# Shaping a Nanobody to Fit an Aldolase/Citrate Lyase Family Protein

## The surface to be covered

The target is an aldolase/citrate lyase family protein from Gammaproteobacteria; the sequence used here may be only one domain of it. The binder, a nanobody, covers a patch where the end of a strand runs into a loop and then a helix. All structures and outcomes below are computed predictions; none comes from a laboratory measurement.

Target sequence: LIIDLEDSIPLAQKEAARALVPGIVERFRAQGRSDVMVRINQPLELAVRDLEAAVIAGVDAIKITKVEGPEHLRLLDEMVT

Starting nanobody: QVQLQESGGGLVQAGGSLRLSCAASGGILSHLPMAWFRQAPGKAREFAAGIDHNGRSTDYEDSVKGRFTISRDNAKNTMYLQMNSLKPEDTAVYYCAAMYAFILRTTRREDHFDYWGKGTQVTVSS

The predicted pose of the binder on its target:
Amino acid sequence: LIIDLEDSIPLAQKEAARALVPGIVERFRAQGRSDVMVRINQPLELAVRDLEAAVIAGVDAIKITKVEGPEHLRLLDEMVT
Amino acid sequence: QVQLQESGGGLVQAGGSLRLSCAASGGILSHLPMAWFRQAPGKAREFAAGIDHNGRSTDYEDSVKGRFTISRDNAKNTMYLQMNSLKPEDTAVYYCAAMYAFILRTTRREDHFDYWGKGTQVTVSS
């Protein structure tokens, strides 16, 4: 299951969507799901906000849409560890 | 863009060993989680082994645990599968795969993987 903060959410609503992530994750975990993923936005300014919301207990992976190079991926990885 | 190429397959006697390699083009793959899947004749493609981006976390399907070892050399952008004590049941096309994600826990789900190689045939004769 993928919680999509990127493609399915208009820019004006992304902060509100981030706030819903913990409740959605808790609901999926209560249903016995163990495959919960969050898809984050590509622009780094948005991605930072997305990671703050998504790197929580119950999220198994962070899906990304595009990486501009190895250093971009390394930076994101450092933010989640 | 991103390409994965398997090598090292072939014919081997039961009890023998093979080492598969998966070469990745593009530096991004040295930061992505990777896995080996296999597809036996007439069966669905199934997870065999997985490894996270830095090689510290590995996972193995029960039937290969203790016999197969997954590893990676990120300086060479290559993932490996050392297959020992091979059995006829290990006969399959072996695929390497990578996912465009950061794994917080390993995954065995085929639909989580975004990039796939063409496969390499492993045949184990009795």

Residues are numbered sequentially along each chain, not by an antibody scheme.

The target's patch is mixed. Ile62, Ile64, Val67, Leu73 and Leu76 are greasy, Lys63 is positive, and Asp35, Asp60 and Asp77 are negative. In the starting model, the nanobody's long CDR3 loop lies along the strand and pairs backbone to backbone with Asp60, Ile62 and Ile64. CDR1 leans on Val67, Pro70 and Leu73, while His53 in CDR2 hydrogen-bonds to Asp77. Each round below mutates the best design so far.

## Round 1: F102L

Problem: Phe102 sits in the middle of the binder's CDR3. What happens when its aromatic ring is replaced by leucine's smaller, branched side chain?

Solution: F102L is expected to be a stronger binder, so Leu102 is carried forward. Phe102 packs against the target's Ile64, Leu73, Leu76 and Asp77, and its backbone pairs with Ile62. Leu102 keeps the pairing and every packing partner except Leu73. A likely reason is that the smaller side chain fills this greasy spot with less crowding.

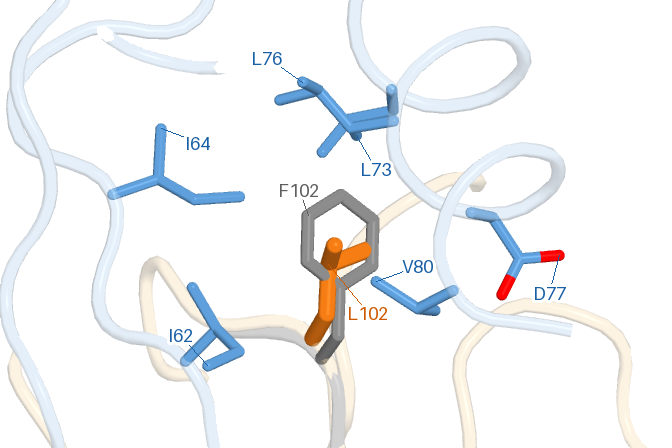
Close-up of F102L with target residues Ile62, Ile64, Leu73, Leu76, Asp77 and Val80; the old side chain is gray, the new one orange and the target's residues blue. The close-ups each come from a single predicted structure, whose polar contacts are dashed; only those that persist from model to model count as bonds in the text.

## Round 2: H31L + L102I

Problem: His31 in CDR1 becomes leucine, and Leu102 in CDR3 becomes isoleucine, which is just as greasy but branches closer to the backbone. Does the pair help?

Solution: The pair is computed to be unfavorable, and the best design so far stands. Before the change, His31 packs on Pro70 and Leu73, while Leu102 packs on Ile64, Leu76 and Asp77 and pairs with Ile62. The model finds no reliable placement for the double mutant, so its new contacts cannot be read. Nor can the loss be assigned to either mutation.

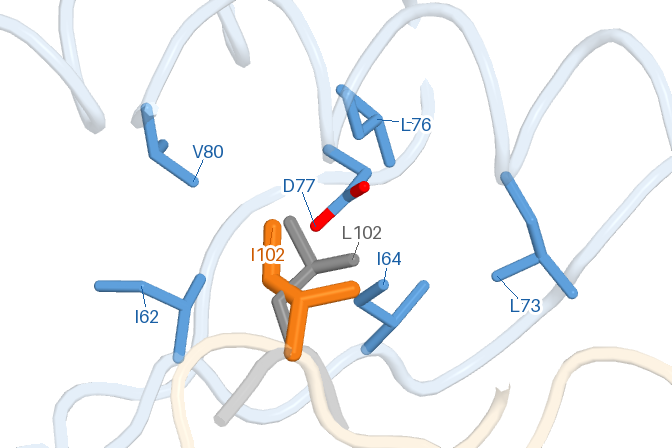
Close-up of L102I with target residues Ile62, Ile64, Leu73, Leu76, Asp77 and Val80.

## Round 3: A101S

Problem: Ala101 is a small CDR3 residue next to Leu102. Can it take on serine's hydroxyl group?

Solution: This is expected to be a weaker binder, and Ala101 stays. The alanine packs on the target's Lys63; with serine, the predicted complex is too uncertain to show what replaces that contact. One plausible cause is a polar group placed where it finds no good partner.

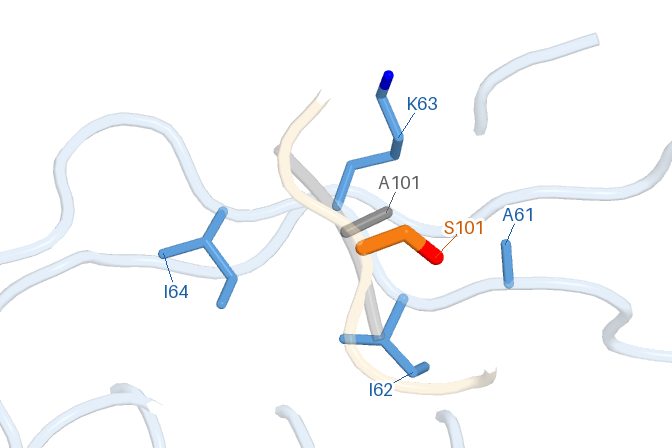
Close-up of A101S with target residues Ala61, Ile62, Lys63 and Ile64.

## Round 4: Y100E

Problem: Tyr100, near the start of CDR3, is large and aromatic. What if it becomes glutamate, which is smaller and negatively charged?

Solution: Y100E is expected to be a much stronger binder and becomes the best design so far. Tyr100 packs on Ile64 and Val67 and pairs with the backbone of Ile64. Glu100 keeps the pairing, packs on Lys66 and Val67, and adds a side-chain hydrogen bond to the backbone of Val67. Its negative charge probably suits the neighborhood of Lys66. Nearby, Leu32 now reaches Val67 and His53 reaches Leu73, although His31 lets go of Leu73 and Leu102 of Ile64.

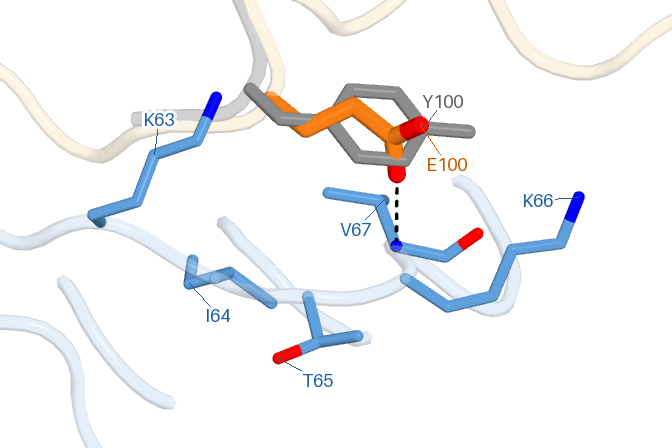
Close-up of Y100E with target residues Lys63, Ile64, Thr65, Lys66 and Val67.

## Round 5: L29T + T107G

Problem: Leu29 in CDR1 becomes threonine and Thr107 in CDR3 becomes glycine. Neither original residue holds a steady place at the interface. Can such changes matter?

Solution: Together they are computed to be favorable, and both are carried forward. Thr29 still makes no lasting contact, and Gly107 only grazes the target's Asp35. The neighboring Thr106 now packs on Asp60. These small differences do not really explain the gain, and the two mutations cannot be told apart.

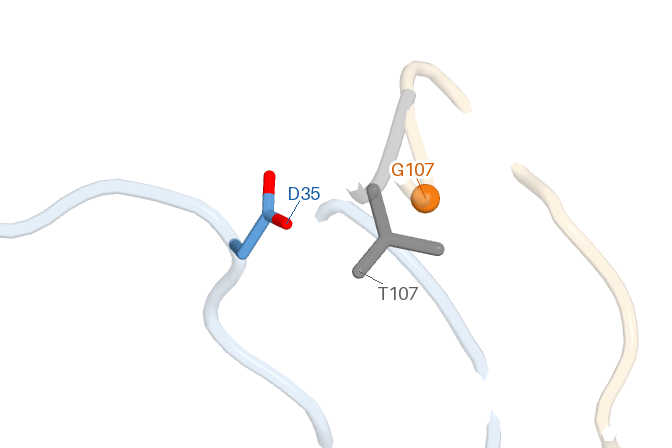
Close-up of T107G with target residue Asp35.

## Round 6: L102M

Problem: Leu102 is swapped for methionine, which is also greasy but longer and more flexible. Is extra reach useful here?

Solution: It is expected to be a weaker binder, so Leu102 remains. Met102 keeps the pairing with Ile62 and the packing on Leu76 and Asp77, and even adds contacts with Ile62 and Val80. More contact does not mean a better prediction here. Holding a flexible chain in place may cost more than the added touches return.

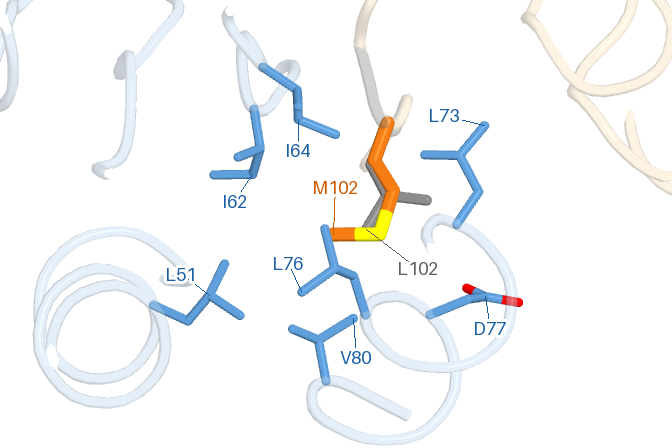
Close-up of L102M with target residues Leu51, Ile62, Ile64, Leu73, Leu76, Asp77 and Val80.

## Round 7: I28V + L32W

Problem: In CDR1, Ile28 is trimmed to valine while Leu32 grows into tryptophan. Does the new balance of sizes suit the target?

Solution: The pair is computed to be strongly unfavorable and is dropped. Ile28 packs on Val67 and Gly69, but Val28 keeps only Gly69. Leu32 packs on Val67, whereas Trp32 merely brushes Val67 and Leu73. Glu100 also loses its side-chain hydrogen bond to the backbone of Val67. Tryptophan's bulk may disturb this corner, though the round does not separate its effect from that of Val28.

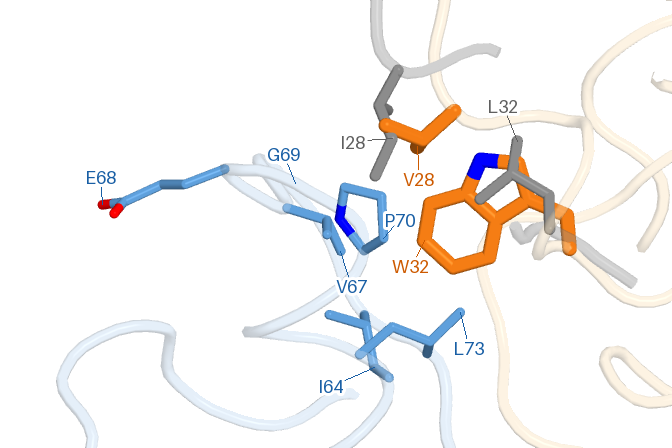
Close-up of I28V + L32W with target residues Ile64, Val67, Glu68, Gly69, Pro70 and Leu73.

## Round 8: L102F

Problem: Position 102 returns to phenylalanine, now with Glu100, Thr29 and Gly107 in place. Does the ring fit this version of the binder?

Solution: It is expected to be a much weaker binder, and Leu102 stays. The pairing with Ile62 and the packing on Asp77 survive, but Phe102 trades Leu76 for Val80. Leu104 also moves onto Val80. As in the first round, the ring is probably too bulky for the spot.

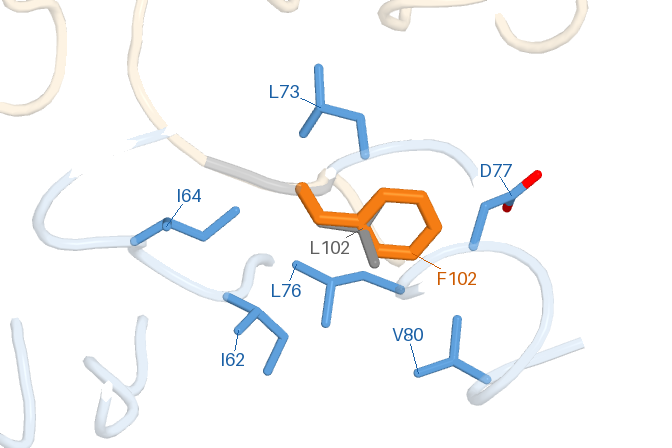
Close-up of L102F with target residues Ile62, Ile64, Leu73, Leu76, Asp77 and Val80.

## Round 9: H53N + G107R

Problem: His53 in CDR2 becomes asparagine, which is polar but smaller, and Gly107 in CDR3 becomes arginine. How does the interface respond?

Solution: The double mutant is computed to be far less favorable, so neither mutation is kept. His53 hydrogen-bonds to Asp77 and packs on both Asp77 and Leu73; Asn53 only skims Leu73. Asparagine is perhaps too short to do the same job. Arg107 finds no steady partner, and the hydrogen bond from Glu100 to the backbone of Val67 disappears. Arg109 does gain a salt bridge with Asp35, but the pair still loses overall, and its two halves cannot be separated.

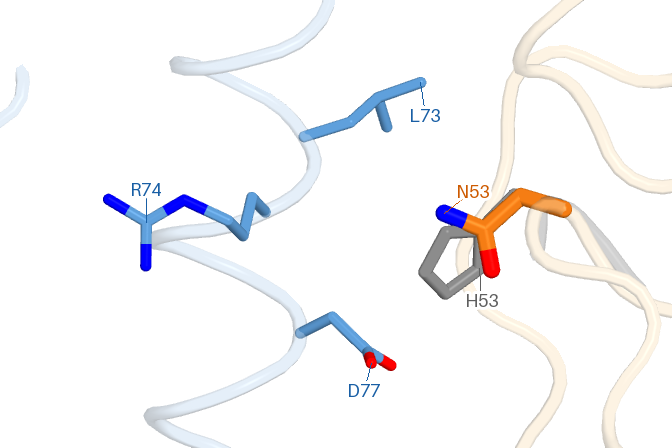
Close-up of H53N with target residues Leu73, Arg74 and Asp77.

## Round 10: R105I

Problem: Arg105 lies in CDR3 beside an acidic part of the target. Can greasy isoleucine stand in for it?

Solution: R105I is expected to be a much weaker binder, and the arginine is retained. Arg105 packs on the target's Asp60 and pairs with its backbone. No dependable arrangement is predicted for the isoleucine version. Losing a positive charge next to a negative aspartate is a reasonable explanation.

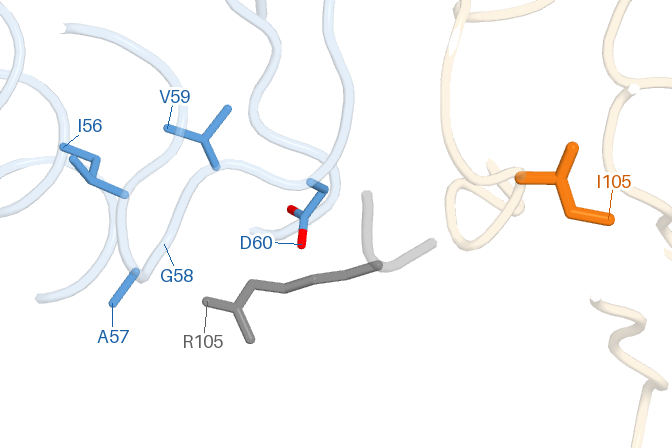
Close-up of R105I, with the variant laid onto the earlier design's pose, and target residues Ile56, Ala57, Gly58, Val59 and Asp60.

## Round 11: L32R

Problem: Leu32 in CDR1 is replaced by arginine, which is long and positively charged. Does it gain or lose by the exchange?

Solution: The mutation is computed to be strongly unfavorable, and Leu32 stays. On paper the contacts look richer: Arg32 still packs on Val67 and adds a side-chain hydrogen bond to that residue's backbone. The contacts therefore do not explain the result. The cost of placing a charge against a greasy valine is one possibility.

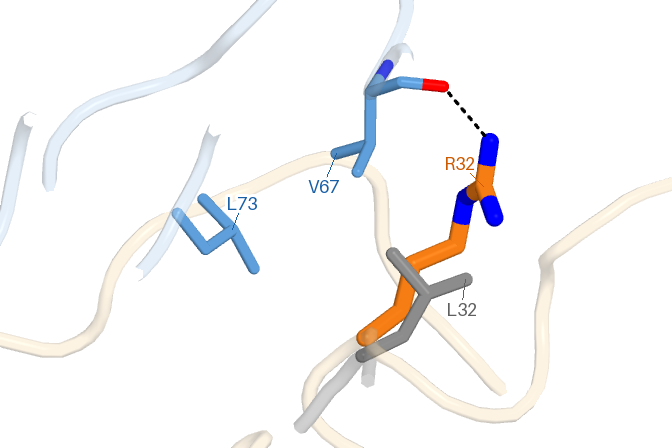
Close-up of L32R with target residues Val67 and Leu73.

## Round 12: A101S

Problem: Serine is tried again at position 101, this time in the improved background. Is the site more tolerant now?

Solution: No; this is expected to be a much weaker binder, and Ala101 is kept. Alanine lightly touches Met37, Ile62, Lys63, Ile64 and Leu73. Serine touches only Ile62, Lys63 and Ile64, losing two greasy neighbors. Its polar hydroxyl again seems a poor match.

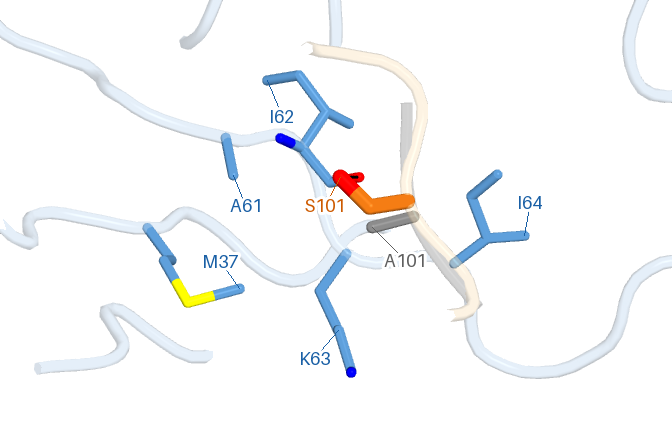
Close-up of A101S with target residues Met37, Ala61, Ile62, Lys63 and Ile64.

## Round 13: A101K + L102E

Problem: Two neighboring CDR3 residues gain opposite charges: Ala101 becomes lysine and Leu102 becomes glutamate. Can new polar contacts replace the greasy ones?

Solution: The pair is computed to be far less favorable, and both mutations are discarded. Lys101 pairs with the backbone of Ile64 and hydrogen-bonds to that of Thr65, while Glu102 forms a salt bridge with Lys63. In return, position 102 loses its pairing with Ile62 and its packing on Leu76 and Asp77. The whole binder shifts, and Leu32 leaves Val67. Glutamate's charge probably fits badly beside Leu76 and the negative Asp77, but the two mutations were not tested apart.

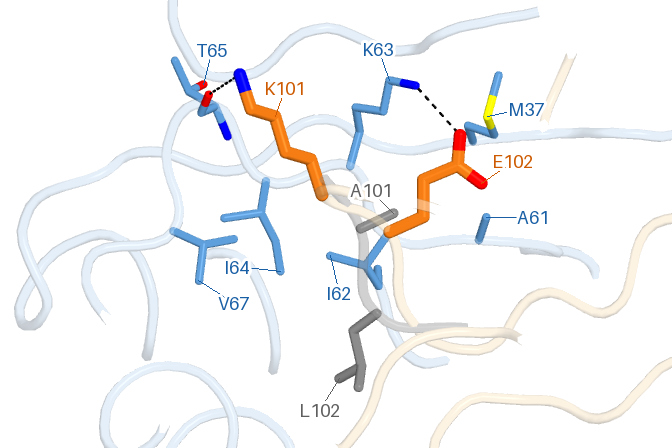
Close-up of L102E + A101K with target residues Met37, Ala61, Ile62, Lys63, Ile64, Thr65 and Val67.

## Round 14: E100Y + R105I

Problem: Glu100 goes back to tyrosine, and Arg105 becomes isoleucine. What do two lost charges do?

Solution: The result is expected to be a much weaker binder, and both charged residues stay. Glu100 binds the backbone of Val67 through its side chain, and its own backbone bonds to Lys63 and Ile64. Arg105 pairs with Asp60 and packs on it. The double mutant has no trustworthy predicted placement. R105I alone already fares badly, so the share due to tyrosine is unclear.

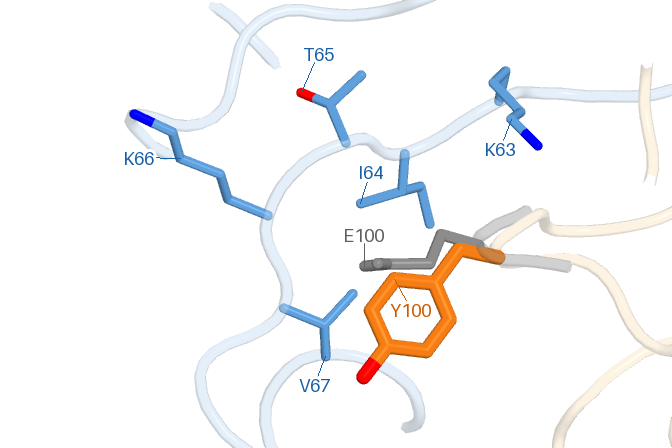
Close-up of E100Y with target residues Lys63, Ile64, Thr65, Lys66 and Val67.

## Round 15: E100W + I103A

Problem: Glu100 becomes tryptophan, the largest side chain, while Ile103 shrinks to alanine. Does CDR3 accept this?

Solution: The combination is computed to be strongly unfavorable and goes no further. It gives up Glu100's hydrogen bond to the backbone of Val67 and Ile103's light touches on Asp60 and Ala61, and the model cannot say with confidence what takes their place. Tryptophan lacks glutamate's negative charge, which may matter near Lys66, but I103A could share the blame.

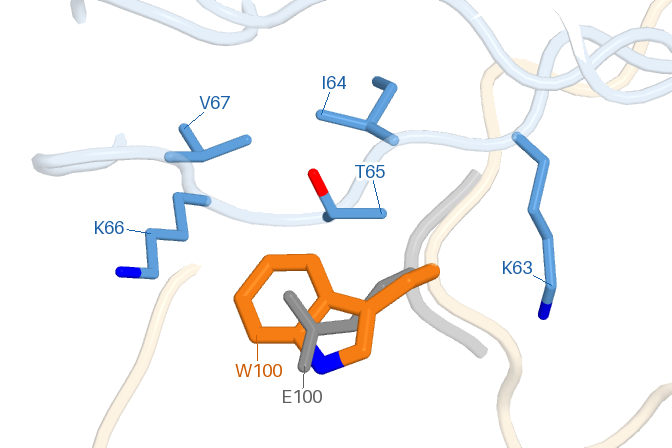
Close-up of E100W with target residues Lys63, Ile64, Thr65, Lys66 and Val67.

## Round 16: L104Y + H112P

Problem: Leu104 gains an aromatic ring with a hydroxyl, and His112, further along CDR3, becomes rigid proline. Can the loop adapt?

Solution: This is expected to be a much weaker binder, so Leu104 and His112 remain. Leu104 packs on Val55, Val59, Asp60 and Ile62 and pairs with Asp60. His112 hydrogen-bonds to the backbone of Leu1 and packs on Asp35 and Met37. The prediction gives no firm position for either replacement. Tyrosine may be too large among those greasy residues, though proline could be equally at fault.

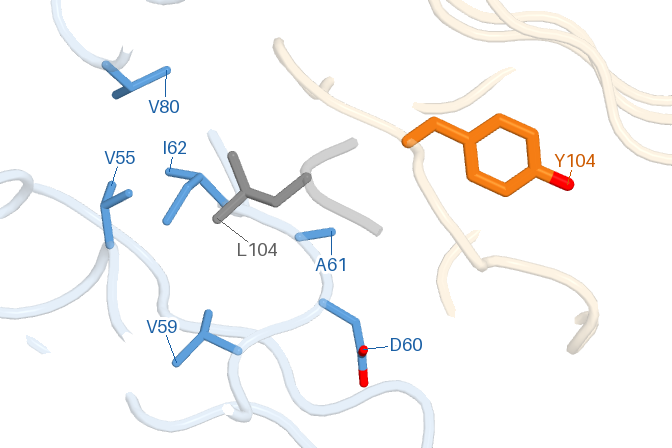
Close-up of L104Y, with the variant laid onto the earlier design's pose, and target residues Val55, Val59, Asp60, Ala61, Ile62 and Val80.

## Round 17: S57R + H112N

Problem: Ser57 in CDR2, away from any steady contact, becomes arginine, and His112 becomes asparagine. Where does this lead?

Solution: The pair is computed to be favorable and becomes the best design so far. Arg57 makes no steady contact. Asn112 keeps Met37 but gives up Asp35 and the hydrogen bond to the backbone of Leu1. Meanwhile Thr106 gains a backbone pairing with Asp60. The contacts at the mutated positions do not account for the improvement, and credit cannot be divided between the two.

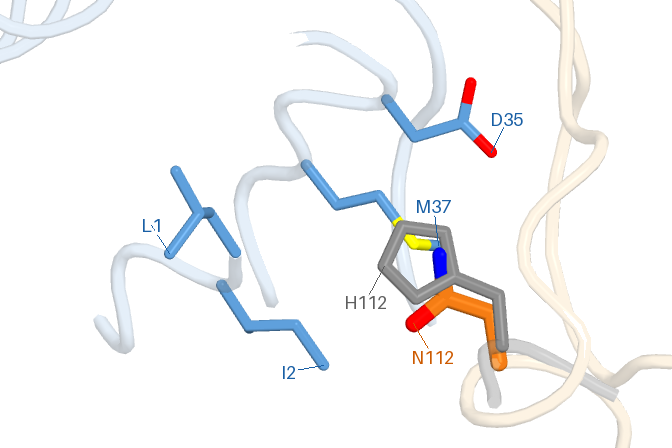
Close-up of H112N with target residues Leu1, Ile2, Asp35 and Met37.

## Round 18: L102F + N112H

Problem: Phenylalanine returns to position 102 and histidine to position 112. Does the newer background change the picture?

Solution: It does not; the pair is expected to be a much weaker binder and is set aside. Phe102 keeps Ile62, Leu76 and Asp77 and adds Val80, while His112 regains Leu1 and Asp35. However, His53 loses its hydrogen bond to Asp77. Since L102F also fails alone, the ring's bulk is a likely contributor; the part played by His112 remains open.

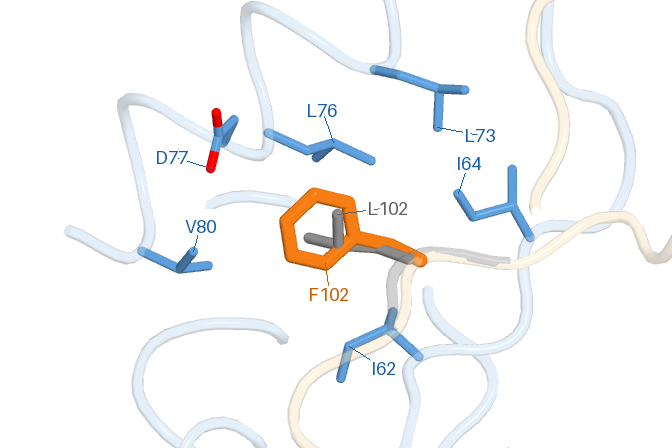
Close-up of L102F with target residues Ile62, Ile64, Leu73, Leu76, Asp77 and Val80.

## Round 19: D114Y

Problem: Asp114, at the far end of CDR3, becomes tyrosine. Can an aromatic side chain replace a negative one?

Solution: D114Y is computed to be strongly unfavorable, and Asp114 stays. The aspartate forms a salt bridge with the target's Lys63. Tyrosine carries no charge to match it, the probable reason for the loss, and the model offers no confident view of the new arrangement.

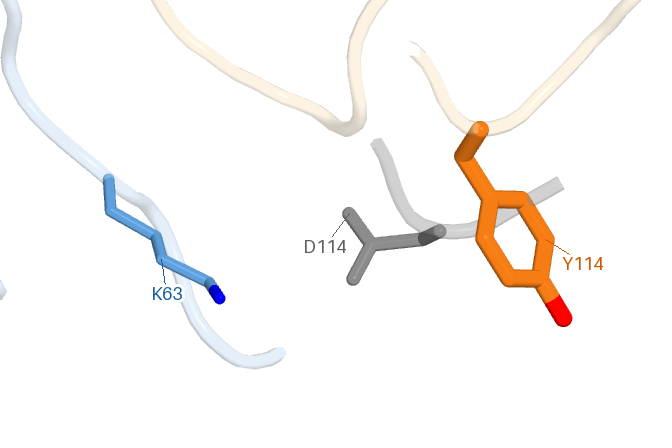
Close-up of D114Y with target residue Lys63.

## The best design overall

The best design is the one from S57R + H112N. It combines L29T, S57R, Y100E, F102L, T107G and H112N, and is predicted to bind much more strongly than the starting nanobody.

Final nanobody: QVQLQESGGGLVQAGGSLRLSCAASGGITSHLPMAWFRQAPGKAREFAAGIDHNGRRTDYEDSVKGRFTISRDNAKNTMYLQMNSLKPEDTAVYYCAAMEALILRTGRREDNFDYWGKGTQVTVSS

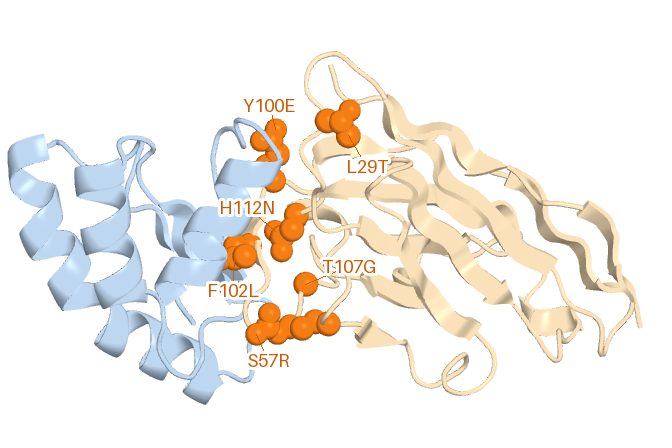
The whole final complex, with the target in pale blue, the binder in pale orange and the side chains that differ from the start as orange spheres.

## What this target wants from a binder

The predictions favor a CDR3 that runs along the target's strand, pairing with Asp60, Ile62 and Ile64, with side chains matched to each neighbor. Position 102 wants leucine: phenylalanine and methionine lose even where they touch more of the target, and isoleucine and glutamate lose in combinations. Position 101 wants to stay small and nonpolar, since serine fails twice.

Charge matters at the edges. Glutamate at 100 suits the backbone of Val67 and nearby Lys66, arginine at 105 suits Asp60, and aspartate at 114 suits Lys63. Removing any of these charges is predicted to hurt, although glutamate's removal was tested only alongside other mutations.

In CDR1, leucine at 32 is favored against Val67; arginine loses alone and tryptophan loses in a pair. His53 appears useful for Asp77 and Leu73, and Leu104 for the greasy surface around Val55 and Ile62, but both rest on paired mutations. The gains that include Thr29, Arg57, Gly107 and Asn112 are also shared, so none of these is a firm rule.

The main things to avoid are bulk at 102, polarity at 101 and the loss of a matched charge. A longer contact list is no guarantee of a better design: several losing mutations add contacts, and one winning pair gives some up.